Side-chain replacements in a nanobody against an IrrE N-terminal-like domain

Target, an IrrE N-terminal-like domain-containing protein from Micrococcales: MVDYAEGEGLLIASRSIGRHHGRYLHNKNLIILSNRITGPQAISVLAHELGHWHYGDADLEGIHTRDVEERAWRWAARLLVGPDQYAAAEHAVGPHLGAIARELGVTRQLIEAWSPHAVPHTTWRAA

Starting nanobody (VHH): EVQLLESGGGLVQPGGSLRLSCAASGRISSIILMAWFRQAPGKERELVSEIFIGGTINYADSVKGRFTISRDNSKNTLYLQMNSLKPEDTAVYYCNALALSPFIIYNYWGQGTLVTVSS

The predicted pose of the binder on its target:
Amino acid sequence: MVDYAEGEGLLIASRSIGRHHGRYLHNKNLIILSNRITGPQAISVLAHELGHWHYGDADLEGIHTRDVEERAWRWAARLLVGPDQYAAAEHAVGPHLGAIARELGVTRQLIEAWSPHAVPHTTWRAA
Amino acid sequence: EVQLLESGGGLVQPGGSLRLSCAASGRISSIILMAWFRQAPGKERELVSEIFIGGTINYADSVKGRFTISRDNSKNTLYLQMNSLKPEDTAVYYCNALALSPFIIYNYWGQGTLVTVSS
């Protein structure tokens, strides 16, 4: 582990976390990625957890809903894949989502969440 | 480390235009998004517009159609073209960047540049 403490930041750790692929710990300003995921899965899950950071999604009193997860996935998709990149991938490999995901180096799940429409705004972002 | 330096703020009459600039320097290859935020007196800081590394652009509803965000990749400079300015656009405007480094994501802010829209 290399310490890059040039300022306060959102830490990223790799650990065994059971059957979960990633977690965002709001109180610790920390993202944990499973040490069992690789390449496209790792970057897609990282972007998803960053989405939770972006929106300030703490452990909500039993209300960590499908909508909250979808919001984080949509944000992750827009972070990693622009409209031109999506169009070029589709042109190169056809319209099948698995093929597009492989071409772009992300998961099918992230591509399923992809949309050209704007995501909800937030005023929260750690200083 | 990334440094952000804003410029272009000033006093302008309603209906006028300003162009804000934010020059990014340092480890800029690690930047995954850049944004403009603004904070008016007595209000919370709010997102004005942002550009993701993948090229997607978002605007706040209050500025859509009037403001245009853009980036000059050769100069690593973010711009905000502000047209049809209104008194409610008066605020300190901040440049923001998220940078990904191994094991950490940094959230950088500029010092801010004041925009005043007043007759």

The site spans a target strand, Leu10 to Ile12, and a helical surface that includes Leu50, Trp53, Trp75, Arg78 and Leu79. In the starting binder, CDR3 pairs with the strand through the backbone of Phe103 and Ile105 and also reaches target Trp53. CDR1 and CDR2 cover target Trp75, Arg78 and Leu79. Numbering is sequential along each chain, not an antibody scheme, and every replacement is in the binder. All structures here are modeled, so every effect on binding is a prediction, not a measurement.

Ile105→Val/Tyr108→Asn gives a far better predicted binder than the start. In CDR3, Val105 keeps isoleucine's backbone hydrogen bond to target Leu10 and its packing against target Leu10, Ile12 and Leu50. Valine favors strands and may fit this hydrophobic patch more easily. Position 108 has no steady contact before or after. Elsewhere, binder Leu33 and Gly54 gain contacts with target Leu79. Neither replacement can be credited alone, and both enter the current lead.

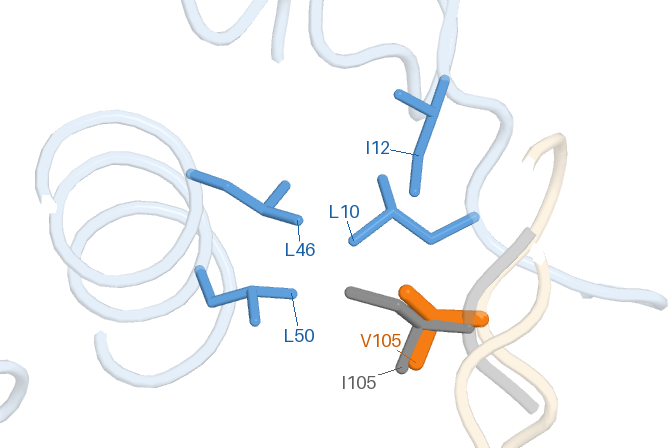
Ile105→Val beside target Leu10, Ile12, Leu46 and Leu50, with the old side chain gray, the new one orange and target residues blue, as in all close-ups. These views use one predicted model apiece and draw its polar contacts as dashes; the text goes by what most predictions agree on, which may be fewer bonds.

With Thr56→Glu/Ile104→Trp, predicted binding is much weaker, and the model finds no reliable placement for the binder. In the current lead, CDR2 Thr56 rests on target Arg78 and hydrogen-bonds to its backbone, while CDR3 Ile104 lies against target Gly9 and Leu11. Glutamate lacks threonine's hydroxyl donor, and tryptophan may crowd the strand. Either could be responsible, and neither is kept.

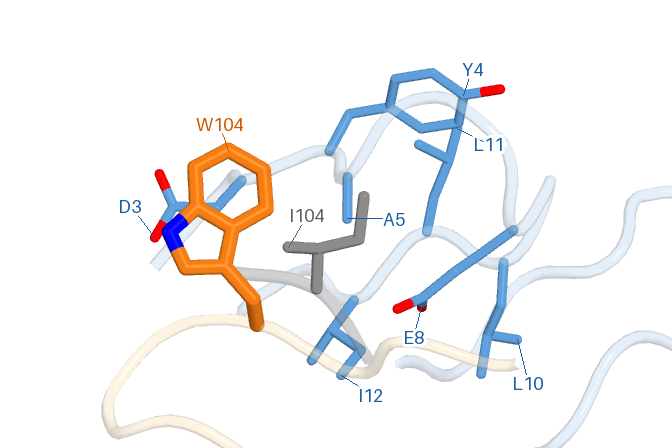
Ile104→Trp with nearby target residues, including Glu8, Leu10, Leu11 and Ile12.

Thr56→Ile/Pro102→Phe ranks far worse, also with an uncertain binding mode. Isoleucine preserves threonine's branching but cannot donate a side-chain hydrogen bond to the target Arg78 backbone. CDR3 Pro102 only grazes target Ile12, though its rigid ring may shape the loop. Both variants lacking Thr56 fare badly, which suggests, without proving, that its hydroxyl matters. The current lead stays.

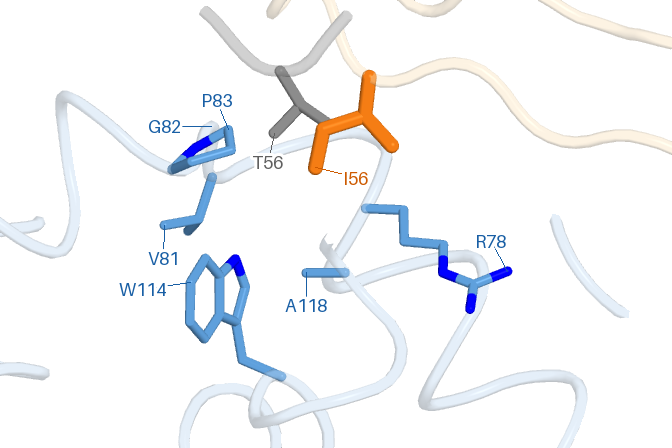
Thr56→Ile near target Arg78, Val81, Gly82 and Pro83.

The Val105→Tyr/Asn107→Lys variant is a poorer predicted binder and adopts a different pose. Tyr105 keeps the backbone bond to target Leu10, but its side chain trades that residue for target Trp53. Where CDR3 Asn107 made only glancing contacts, lysine forms a salt bridge and a backbone bond with target Glu8, and it both packs against and hydrogen-bonds to target Trp53. These gains may not repay the cost of accommodating a bulky ring at 105. The pair is dropped.

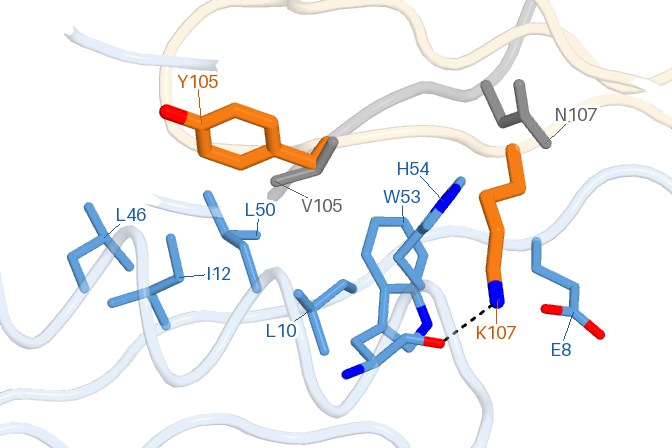
Val105→Tyr/Asn107→Lys among target Glu8, Leu10, Ile12, Leu50 and Trp53.

For Leu33→Tyr/Gly54→Ser, predicted binding is stronger. CDR1 Tyr33 stays on target Trp75, an aromatic partner, and leaves target Leu79, which binder Ile32 picks up. In CDR2, Gly54's backbone bonds to target Leu79 and Gly82 give way to a Ser54 hydrogen bond with the target Arg78 backbone and packing on target Leu80 and Val81. As the pose shifts, binder Thr56 bonds to the target Val81 backbone and binder Leu98 reaches target Trp75, while binder Leu100 leaves target Leu46. A small hydroxyl side chain plausibly suits the exposed backbone at this helix end. Both replacements join the current lead.

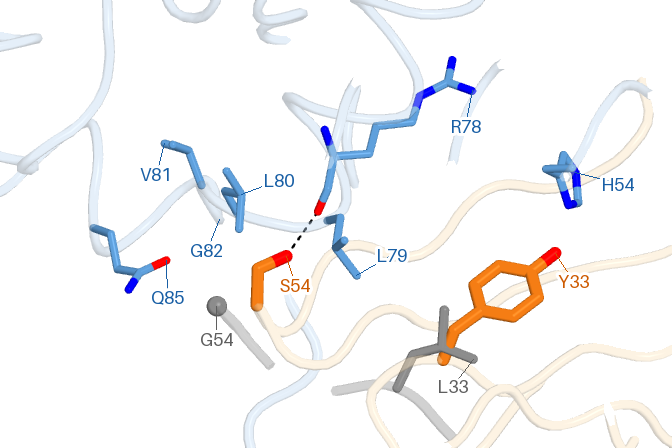
Gly54→Ser/Leu33→Tyr with target His54, Arg78, Leu79, Leu80 and Val81.

Ile57→Arg/Leu98→Glu makes a much poorer predicted binder, with no dependable pose. CDR2 Ile57 has no steady target contact, but CDR3 Leu98 packs against target Trp53 and Trp75. Burying a carboxylate against these rings would be costly, so Glu98 is the likelier cause, although Arg57 may contribute. Neither is retained.

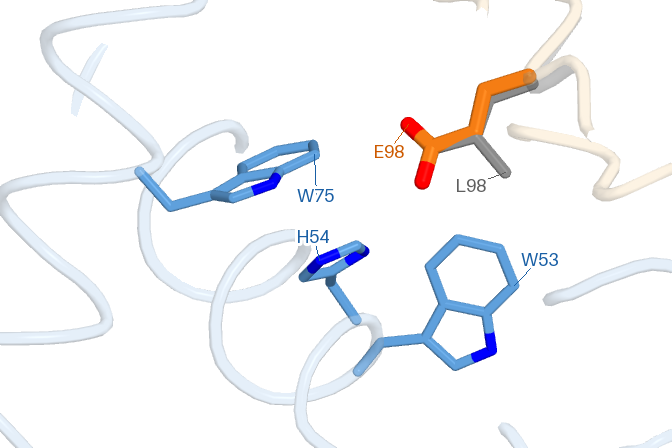
Leu98→Glu near target Trp53, His54 and Trp75, with the variant laid onto the earlier design's pose.

Ile53→Leu/Val105→Phe ranks far below the current lead. CDR2 position 53 only brushes target Leu79 with either side chain. Phe105 retains valine's contacts and adds target Trp53, but the pose shifts, breaking the bonds from binder Phe103 to target Ile12 and from binder Thr56 to target Val81. The ring may push CDR3 away from the strand. The variant is set aside.

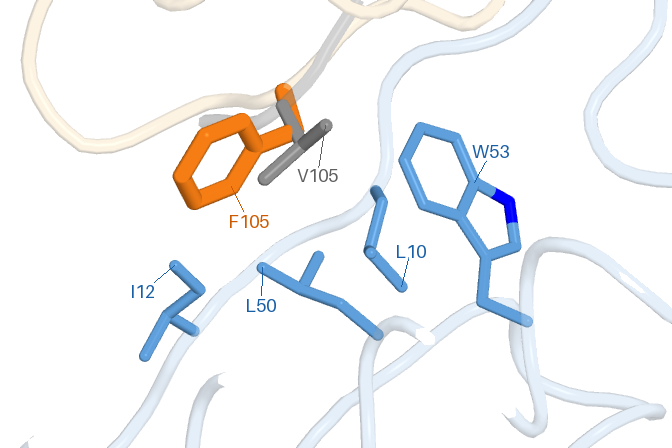
Val105→Phe against target Leu10, Ile12, Leu50 and Trp53.

After Glu50→Gln/Ile57→His, both in CDR2, predicted binding is far weaker. Glu50 sits at the margin of target His54, Trp75 and Arg78, whereas Gln50 makes no steady contact, and position 57 remains uninvolved. In the shifted pose, binder Tyr33 loses target Trp75 and binder Val105 exchanges target Ile12 for Trp53. Removing a negative charge near target Arg78 could explain this, as could a disturbance of CDR2 by histidine. The current lead is unchanged.

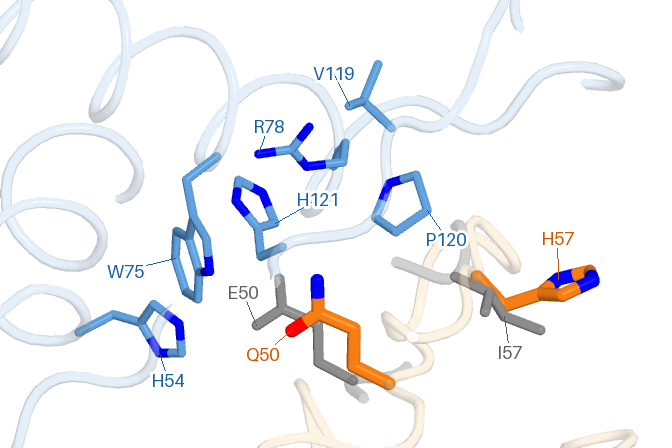
Glu50→Gln/Ile57→His with target His54, Trp75, Arg78 and His121.

Leu98→Ile/Asn107→Arg is a better predicted binder. Ile98 keeps a hydrophobic side chain against target Trp53 and Trp75. Arg107 packs on target Trp53 as asparagine did, but its long chain and flat, charged end are well suited to an indole ring. The pose adjusts, and binder Val105 also reaches target Trp53 while holding its other contacts. Closer packing around this tryptophan may be the benefit, and the pair carries forward.

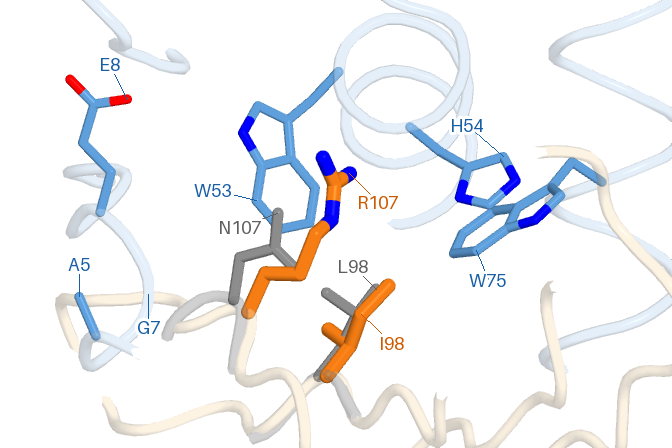
Asn107→Arg/Leu98→Ile around target Glu8, Trp53, His54 and Trp75.

Asn58→Phe/Phe103→Ser leaves predicted binding about the same, despite a shift in pose. CDR2 position 58 touches target Arg78 with either residue. Ser103 preserves the backbone bond to target Ile12, an interaction that needs no aromatic ring. The current lead stands.

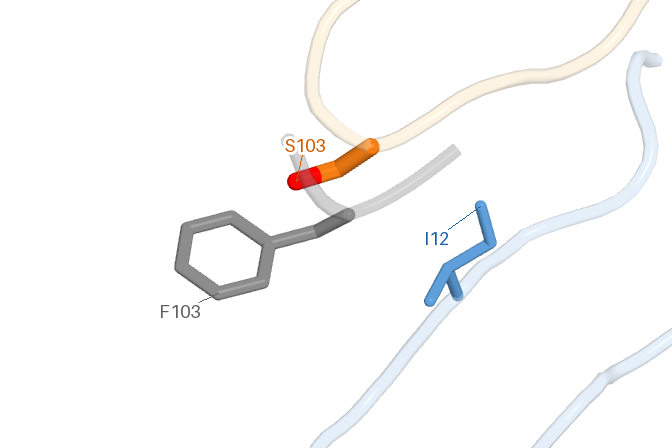
Phe103→Ser next to target Ile12.

Asn58→Phe/Ile104→Val ranks level with the current lead. Phe58 again rests on target Arg78 without evident benefit. The shorter Val104 keeps target Gly9 but no longer reaches target Leu11, suggesting that this contact is dispensable. Neither replacement is adopted.

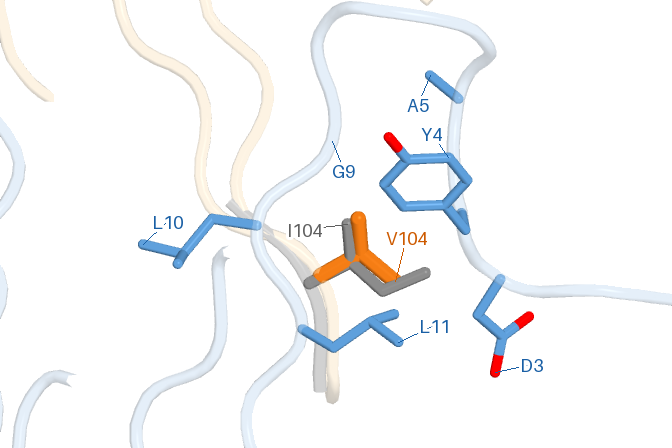
Ile104→Val near target Gly9, Leu10 and Leu11, with the old binder laid onto the new pose.

With Phe52→Met/Phe103→Val, the nanobody is a far poorer predicted binder. CDR2 Met52 touches the same target Trp75, Arg78 and Leu79 as phenylalanine, and Val103 keeps the backbone bond to target Ile12. The pose shifts, however. Binder Glu50 loses the salt bridge it makes with target Arg78 in the current lead, and binder Ile104 leaves target Gly9, while new contacts form with target Leu79 and Glu8. Since position 103 tolerates serine, the likelier problem is exchanging a rigid ring at 52 for a flexible chain. The variant is discarded.

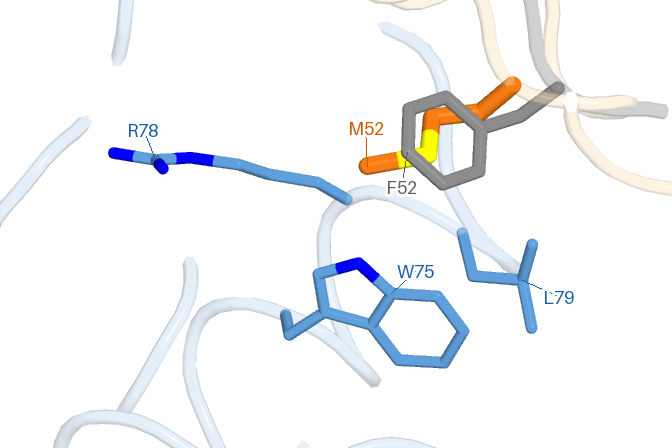
Phe52→Met among target Trp75, Arg78 and Leu79.

For Val105→Ile/Arg107→Lys, predicted binding is much weaker. Ile105 has the same partners as valine. Lys107 again forms a salt bridge and a backbone bond with target Glu8 while engaging target Trp53, yet binder Phe103 loses its backbone bond to target Ile12. Extra bulk at 105 or a pull toward target Glu8 could strain the strand pairing. Both lysine variants also enlarge position 105, so the effects cannot be separated. Val105 and Arg107 remain.

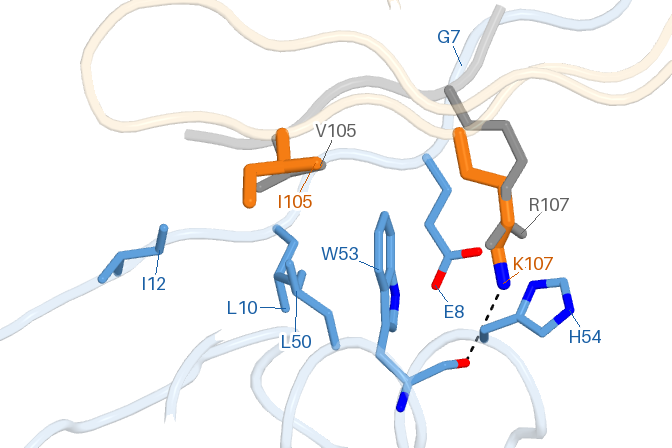
Val105→Ile/Arg107→Lys with target Glu8, Leu10, Ile12, Leu50 and Trp53.

Ile28→Thr/Tyr106→Arg ranks better. CDR1 position 28 has no steady target contact in either form, and CDR3 Arg106 lies against target Gly9 just as tyrosine did. The contacts do not explain the gain, though a positive charge near target Glu8 might help. This variant becomes the current lead.

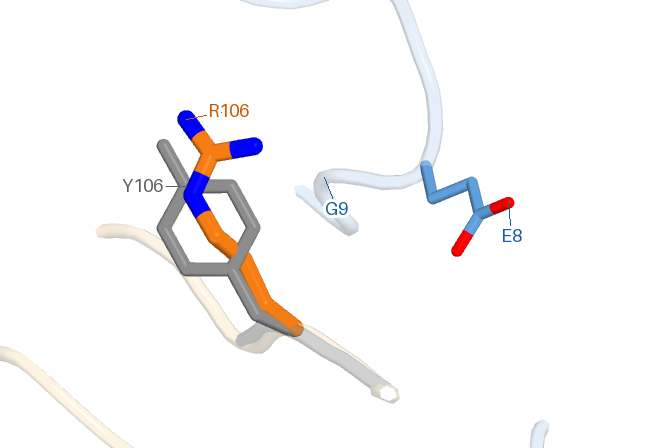
Tyr106→Arg beside target Glu8 and Gly9, with the old binder laid onto the new pose.

Phe103→Val/Ile104→Leu is a comparable predicted binder. Val103 keeps the backbone bond to target Ile12, Leu104 still covers target Gly9 and Leu11, and binder Arg107 gains a hydrogen bond to the target His54 backbone. Valine's harmlessness here points further to Met52 as the cause of the earlier drop. The current lead is retained.

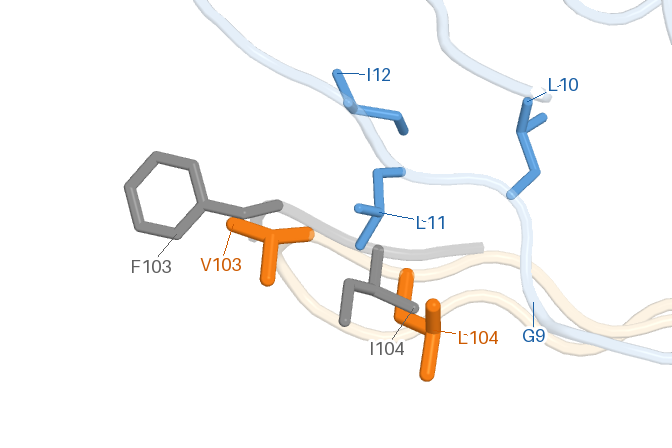
Ile104→Leu/Phe103→Val along target Gly9 to Ile12.

With Ile32→Gly/Phe103→Leu, predicted binding is essentially unchanged. Glycine gives up most of CDR1 Ile32's packing on target Leu79, and binder Val105 loses touch with target Ile12, while Leu103 maintains the backbone pairing. The side chains at 32 and 103 appear to contribute little, and the replacements are not carried forward.

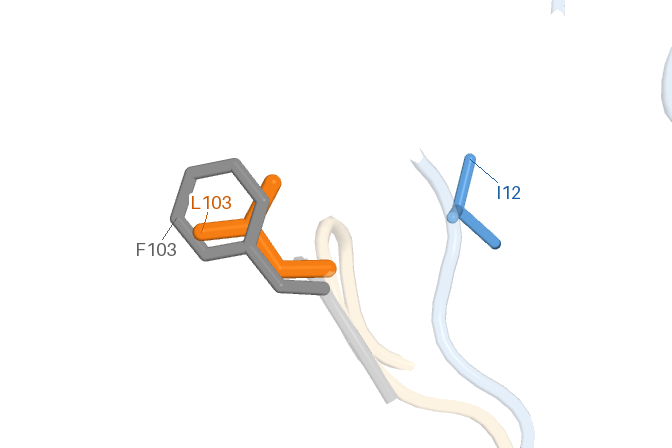
Phe103→Leu next to target Ile12.

The best design overall carries Ile28→Thr/Leu33→Tyr/Gly54→Ser/Leu98→Ile/Ile105→Val/Tyr106→Arg/Asn107→Arg/Tyr108→Asn. It is a far better predicted binder than the start, and its interface is modeled with confidence.

Final nanobody: EVQLLESGGGLVQPGGSLRLSCAASGRTSSIIYMAWFRQAPGKERELVSEIFISGTINYADSVKGRFTISRDNSKNTLYLQMNSLKPEDTAVYYCNAIALSPFIVRRNWGQGTLVTVSS

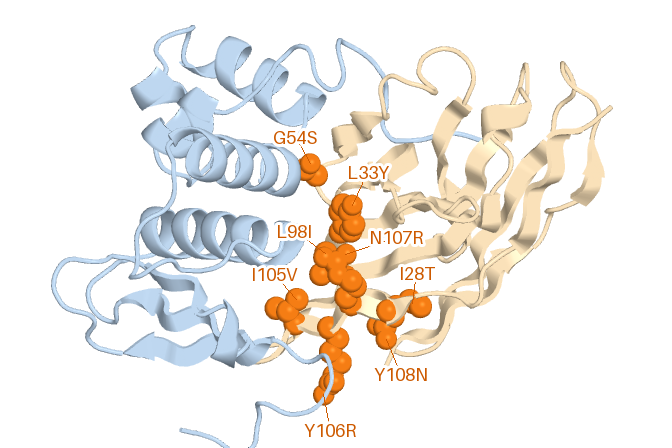
The whole final complex, with the target pale blue, the binder pale orange and side chains that differ from the start as orange spheres.

The predictions favor a binder that pairs CDR3 with the target strand, through backbone bonds from positions 103 and 105 to target Ile12 and Leu10. A compact valine at 105 suits the patch formed by target Leu10, Ile12 and Leu50. Position 103 accepts varied side chains, and 104 accepts medium aliphatic ones. Around target Trp53 and Trp75, the favored residues are a hydrophobic Ile98, an aromatic Tyr33 and a long, cationic Arg107. Around target Arg78, they are an acidic Glu50, an aromatic Phe52, and small hydroxyl residues at 54 and 56 that bond to the target backbone. Arg106 and the noncontacting Thr28 and Asn108 accompany gains, with no clear structural reason.

Because every replacement comes in a pair, the cautions are inferences. The predictions argue against larger residues at 105, tryptophan at 104, a negative charge at 98, and loss of the Glu50 charge, the Phe52 ring or the Thr56 hydroxyl. They also discourage accepting new contacts, even a salt bridge from Lys107 to target Glu8, at the expense of the strand pairing.